# Mutating an antibody Fv against a DUF4258 protein

The starting design is an antibody Fv that lays its CDR-H3 along a strand near the N-terminus of its target, a DUF4258 domain-containing protein from Hyphomicrobiales. Every structure here is computed, and every binding outcome is a prediction from the modeled interface, not a measurement.

Target: MRKPLHFTLHAEPVMSERQLQRAWIERPVYEPEWREADPSGPPKERRYRRLPECDGRIVRVICLETETAIRIITAFLDRKARMPQ

Starting Fv: VH: QVQLVQSGAEVKKPGSSVKVSCKASGGDSSIGLLSWVRQAPGQGLEWMGGIDALFGEINYAQKFQGRVTITADESTSTAYMELSSLRSEDTAVYYCARRPEYVMEFGELIVKGEIIWGQGTTVTVSS VL: QSALTQPASVSASPGQSITISCTGTSSDVGNLRYVSWYQQHPGKAPKLLIFDVSKRPSGVSHRFSGSKSGNTASLTISGLQAEDEADYYCSSYISDTTQVFGTGTKVTVL

Numbering is sequential along each chain. Heavy-chain Y102 and M104 make backbone hydrogen bonds with target F7 and L5. CDR-H2 sits on the adjoining sheet, where heavy-chain D52 and E57 form salt bridges with target R71, and the light chain covers target T8, L9, E12 and P13. Each mutant is built on the template, the best design so far, and compared with it.

## Heavy-chain F55M

F55, in CDR-H2, rests against target H6, L64, T66, A69, I70 and R71. The predicted effect of F55M on binding is neutral, so the template stays. Methionine reaches only L64 and R71, while heavy-chain E101 gains a salt bridge to R71. A flexible hydrophobe seems an adequate substitute, perhaps helped by that new ion pair.

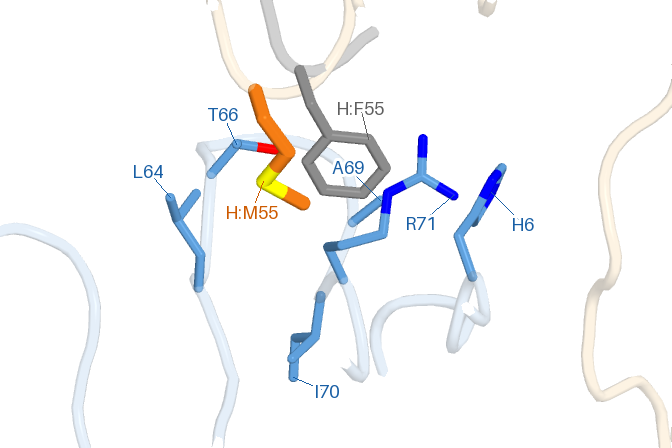
Heavy-chain F55M, with the old side chain gray, the new one orange, and target H6, L64, T66, A69, I70 and R71 blue. Dashes in these pictures mark polar contacts in a single prediction; only those that persist from model to model count as bonds in the text.

## Light-chain D96F

D96, in CDR-L3, lies against target T8 and L9. D96F is predicted to destabilize binding and is dropped. The mutant has no reliable pose, so I can only infer that a bulky, nonpolar ring is a poor replacement for the carboxylate.

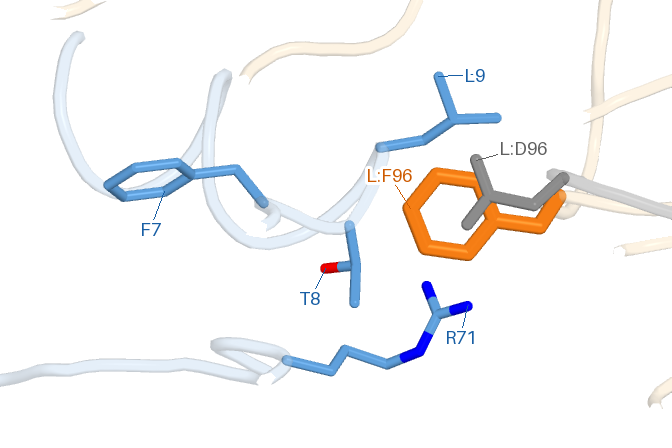
Light-chain D96F with target F7, T8, L9 and R71.

## Heavy-chain V103P

V103 contacts target H6 and lies between the CDR-H3 residues that pair with the target's backbone. V103P is a worse predicted binder than the template, and its placement is uncertain. Proline restricts backbone geometry, which could disturb the pairing on either side.

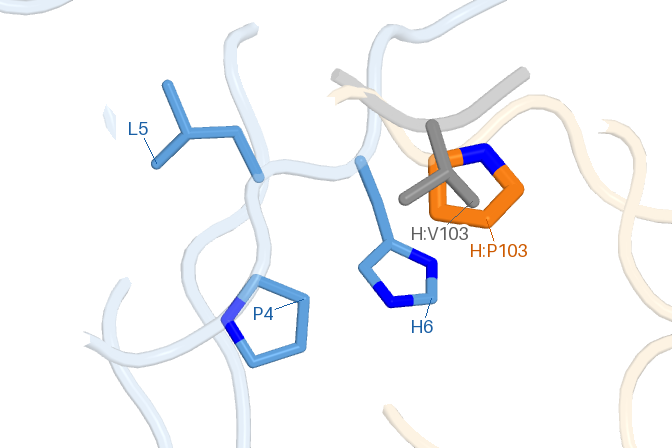
Heavy-chain V103P with target P4, L5 and H6.

## Light-chain D96V

Here valine replaces the aspartate beside target T8 and L9. Introducing D96V is expected to impair binding, and the model settles on no clear arrangement. Since a small hydrophobe loses ground just as a large one does, the missing polar group looks more important than bulk.

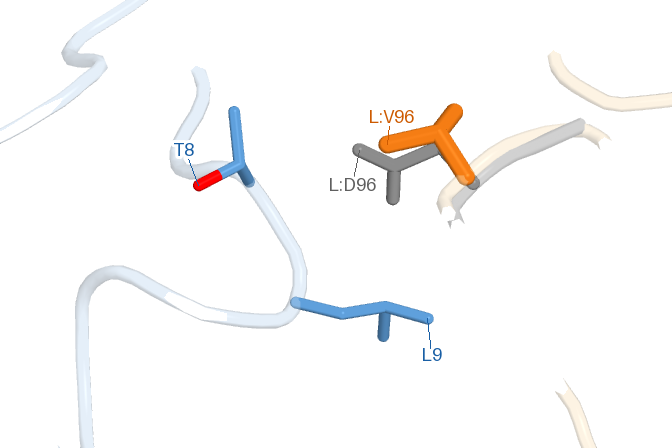
Light-chain D96V laid onto the template's pose, with target T8 and L9.

## Heavy-chain F55D

This mutation puts a short acid in place of the ring that spans target H6, L64 and the stretch from T66 to R71. With F55D, predicted affinity falls sharply, and no dependable pose emerges. Target R71 is close, but heavy-chain acids already serve it. The likely cost is losing nonpolar cover while partly burying another charge.

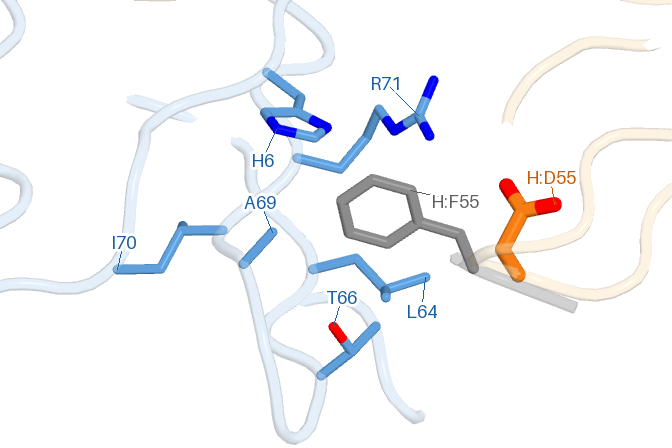
Heavy-chain F55D with target H6, L64, T66, A69, I70 and R71.

## Heavy-chain F55E

Glutamate offers a longer reach into the patch that F55 covers around target L64 and R71. After F55E, the modeled Fv likely binds much more loosely, again without a trustworthy pose. Methionine is similar in length and is tolerated, which points to charge as the trouble.

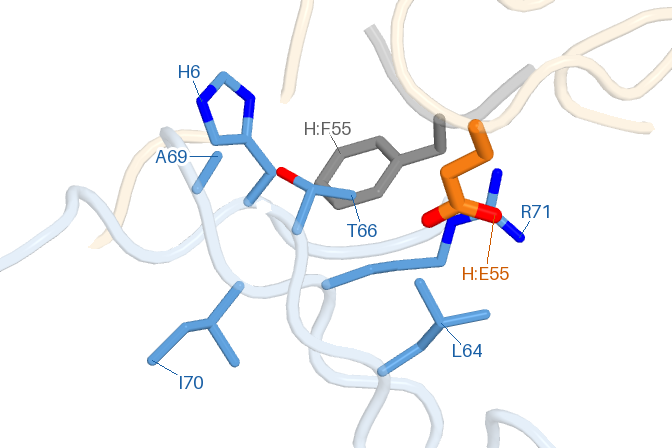
Heavy-chain F55E laid onto the template's pose, with target H6, L64, T66, A69, I70 and R71.

## Heavy-chain Y102F

Y102 pairs its backbone with target F7 and leans on target L9. Y102F has essentially no computed effect on binding and is not kept. Phenylalanine preserves both interactions and also packs against F7, though light-chain Y34 loses its hydrogen bond to the L9 backbone. The tyrosine hydroxyl appears dispensable.

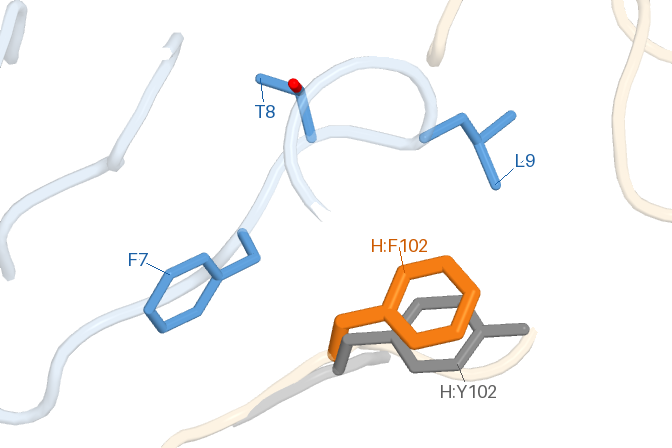
Heavy-chain Y102F with target F7, T8 and L9.

## Heavy-chain G107Y

G107, further along CDR-H3, hydrogen-bonds through its backbone to target E26. G107Y comes out as destabilizing in the prediction, with no well-defined complex. Glycine may allow a turn or a close approach to the target helix that tyrosine cannot match.

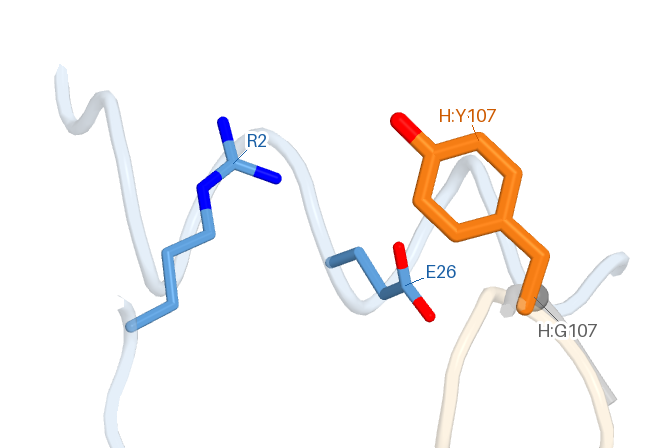
Heavy-chain G107Y with target R2 and E26.

## Heavy-chain Y102M

Methionine now replaces the tyrosine that touches target L9 and bonds to the F7 backbone. Y102M is a better predicted binder and becomes the template. The backbone bond survives, and the side chain leaves L9 for target F7 and E12. Heavy-chain E101 adds packing on target H6 and a salt bridge to R71, and heavy-chain E105 meets target P4, while light-chain Y34 loses its bond to L9. A flexible chain probably fits between the strand and helix better than either ring.

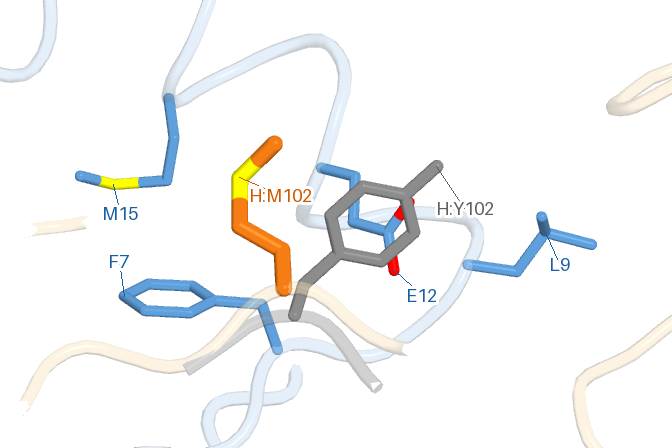
Heavy-chain Y102M with target F7, L9, E12 and M15.

## Heavy-chain E108K

E108, in CDR-H3, only grazes target R22. Reversing its charge with E108K is predicted to impair binding, so Y102M remains the template. The lysine finds no lasting partner. Heavy-chain L109 gains contact with target E12, but heavy-chain M102, E105 and F106 lose their packing on target F7, P4 and M1, respectively. A positive charge near R22 may nudge the loop out of position.

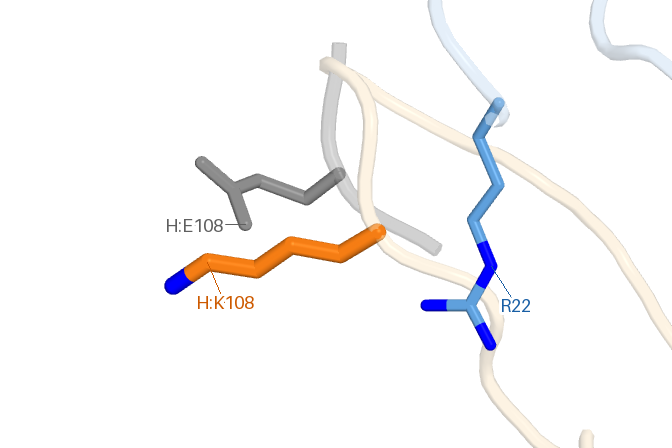
Heavy-chain E108K with target R22.

## Heavy-chain F55E on the Y102M template

In this template, F55 still covers target H6, L64, T66, A69, I70 and R71. With F55E, computed affinity again drops steeply and the pose is unresolved. The altered CDR-H3 apparently cannot compensate for an acid on this patch.

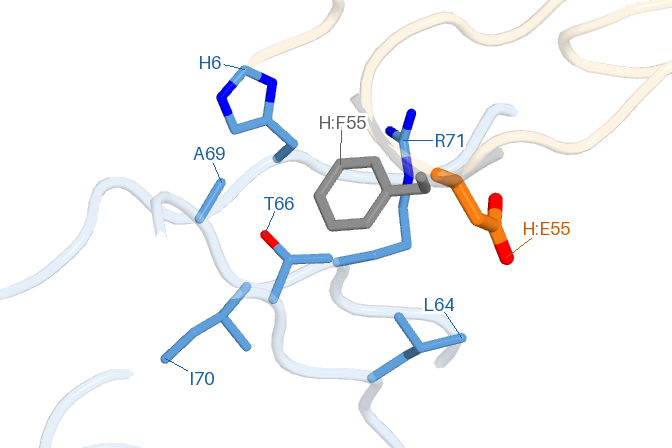
Heavy-chain F55E laid onto the Y102M template's pose, with target H6, L64, T66, A69, I70 and R71.

## Light-chain D96E

D96 now hydrogen-bonds to the backbone of target L9, besides touching T8 and L9. After D96E, the modeled Fv likely binds more tightly, and the mutation joins Y102M in the template. Glutamate keeps the hydrogen bond and the T8 contact but no longer packs against L9. Unlike phenylalanine or valine, it retains the carboxylate, and its extra methylene may ease the bond's geometry, though the contacts alone do not explain the gain.

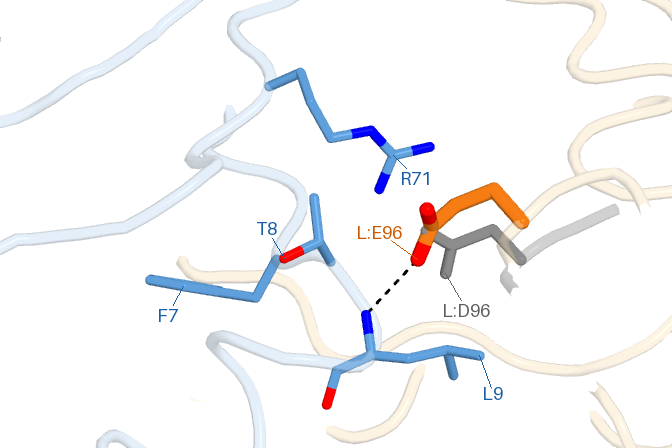
Light-chain D96E with target F7, T8, L9 and R71.

## Heavy-chain E105Y

E105, in CDR-H3, rests on target P4. The predicted effect of E105Y is strongly unfavorable, and it is discarded. Tyrosine still touches P4, and light-chain Y93 and E96 pick up target L9. However, heavy-chain E101 loses its salt bridge to target R71, and heavy-chain M102 comes off target F7 and E12. The ring, or the loss of an acid near the target's basic N-terminus, seems to shift the loop at the expense of more valuable contacts.

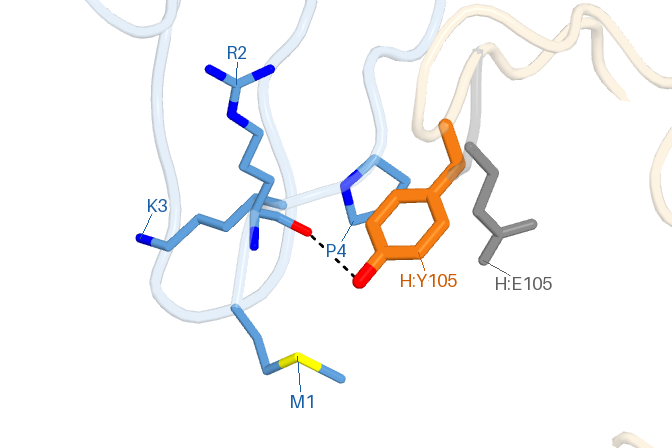
Heavy-chain E105Y with target M1, R2, K3 and P4.

## Heavy-chain V103H

Histidine replaces the valine that sits against target H6. V103H is computed to be severely destabilizing for binding, and no convincing pose is found. Taken with proline, this suggests that the position needs a compact side chain that favors an extended backbone, as valine does.

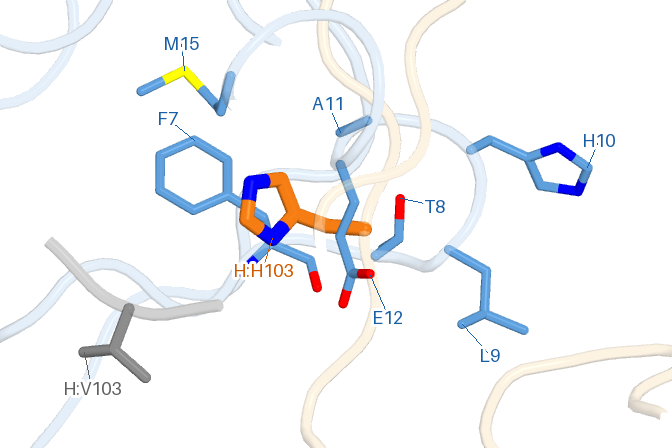
Heavy-chain V103H laid onto the template's pose, with target F7, T8, L9, H10, A11, E12 and M15.

## Heavy-chain L109S

In the current template, L109 of CDR-H3 packs against target F7 and M15. L109S is predicted to be the better binder and is carried forward with Y102M and D96E. Serine itself just brushes target R22, but the loop rearranges. Heavy-chain M104 reaches target I25, the backbone hydrogen bond to R22 passes from heavy-chain G107 to E105, and heavy-chain F106 trades target M1 for R2. Removing the leucine probably gives its neighbors room to settle against the helix.

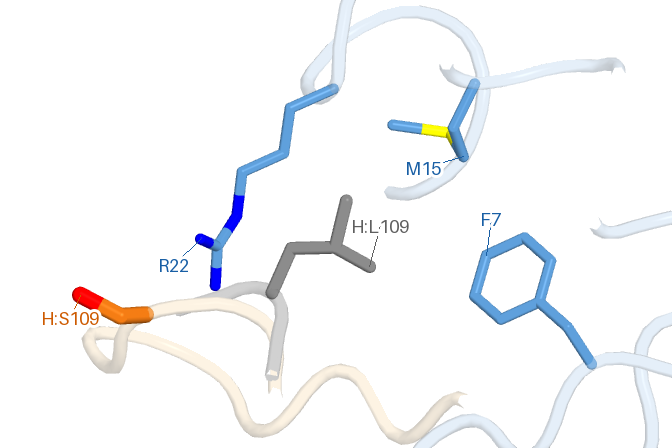
Heavy-chain L109S with target F7, M15 and R22.

## Heavy-chain F106P

F106, in CDR-H3, now lies against target R2 and Y30. Introducing F106P is expected to leave binding about the same, and the template is unchanged. Proline keeps R2 and exchanges Y30 for target K3, while heavy-chain M104 loses target I25. This part of the loop evidently can do without an aromatic ring, perhaps because proline suits its bend.

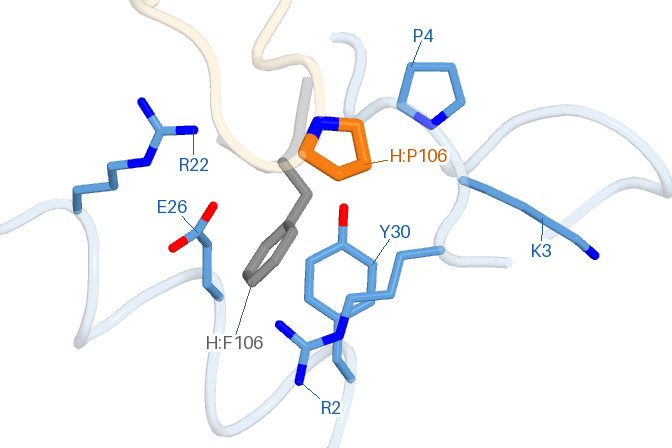
Heavy-chain F106P with target R2, K3, P4, R22, E26 and Y30.

## Heavy-chain E101N

E101, in CDR-H3, hydrogen-bonds to target H6 and forms a salt bridge with target R71. With E101N, predicted affinity falls a long way, and the mutant is dropped. The shorter, neutral asparagine hardly reaches H6. Heavy-chain E57 pairs with R71 and heavy-chain L54 packs on target H6 and A69, but heavy-chain M104, E105 and F106 lose their contacts with target I25, R22 and Y30, respectively. The glutamate likely anchors the whole loop.

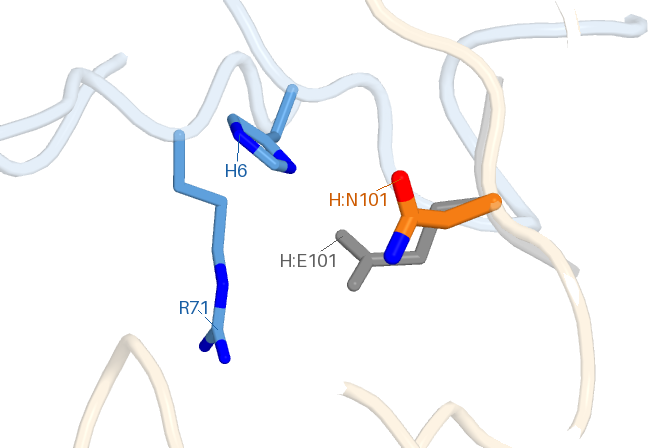
Heavy-chain E101N with target H6 and R71.

## The final design and what the target wants

The best design combines heavy-chain Y102M/L109S with light-chain D96E. It is predicted to bind far better than the starting Fv, through a confidently modeled interface.

Final Fv: VH: QVQLVQSGAEVKKPGSSVKVSCKASGGDSSIGLLSWVRQAPGQGLEWMGGIDALFGEINYAQKFQGRVTITADESTSTAYMELSSLRSEDTAVYYCARRPEMVMEFGESIVKGEIIWGQGTTVTVSS VL: QSALTQPASVSASPGQSITISCTGTSSDVGNLRYVSWYQQHPGKAPKLLIFDVSKRPSGVSHRFSGSKSGNTASLTISGLQAEDEADYYCSSYISETTQVFGTGTKVTVL

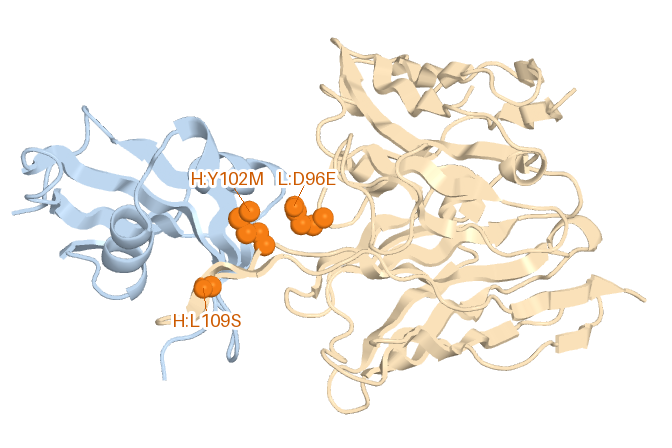
The final complex, with the target pale blue, the Fv pale orange, and side chains that differ from the start as orange spheres.

The predictions favor a CDR-H3 that pairs its backbone with target L5 and F7. That stretch works best with flexible methionine at heavy-chain 102, packing on target F7, E12 and M15, and compact valine at 103. Heavy-chain M104, never varied, bridges the strand and the helix bearing target R22, I25 and E26. Further along the loop, the models prefer glutamate at 105 and 108, glycine at 107 and a small serine at 109, while 106 accepts phenylalanine or proline.

Around target H6, L64 and R71, the predictions call for a hydrophobe at heavy-chain 55 and a long acid at 101, with heavy-chain D52 also pairing with R71. Light-chain 96 favors a carboxylate, preferably glutamate, for the backbone of target L9. The final model also has salt bridges from heavy-chain K112 to target E12 and from light-chain R33 to target E17, though neither position was mutated.

The largest predicted penalties come from acids at heavy-chain 55, asparagine at 101, histidine at 103 and tyrosine at 105. The models also argue against proline at heavy-chain 103, tyrosine at 107, lysine at 108 and hydrophobes at light-chain 96.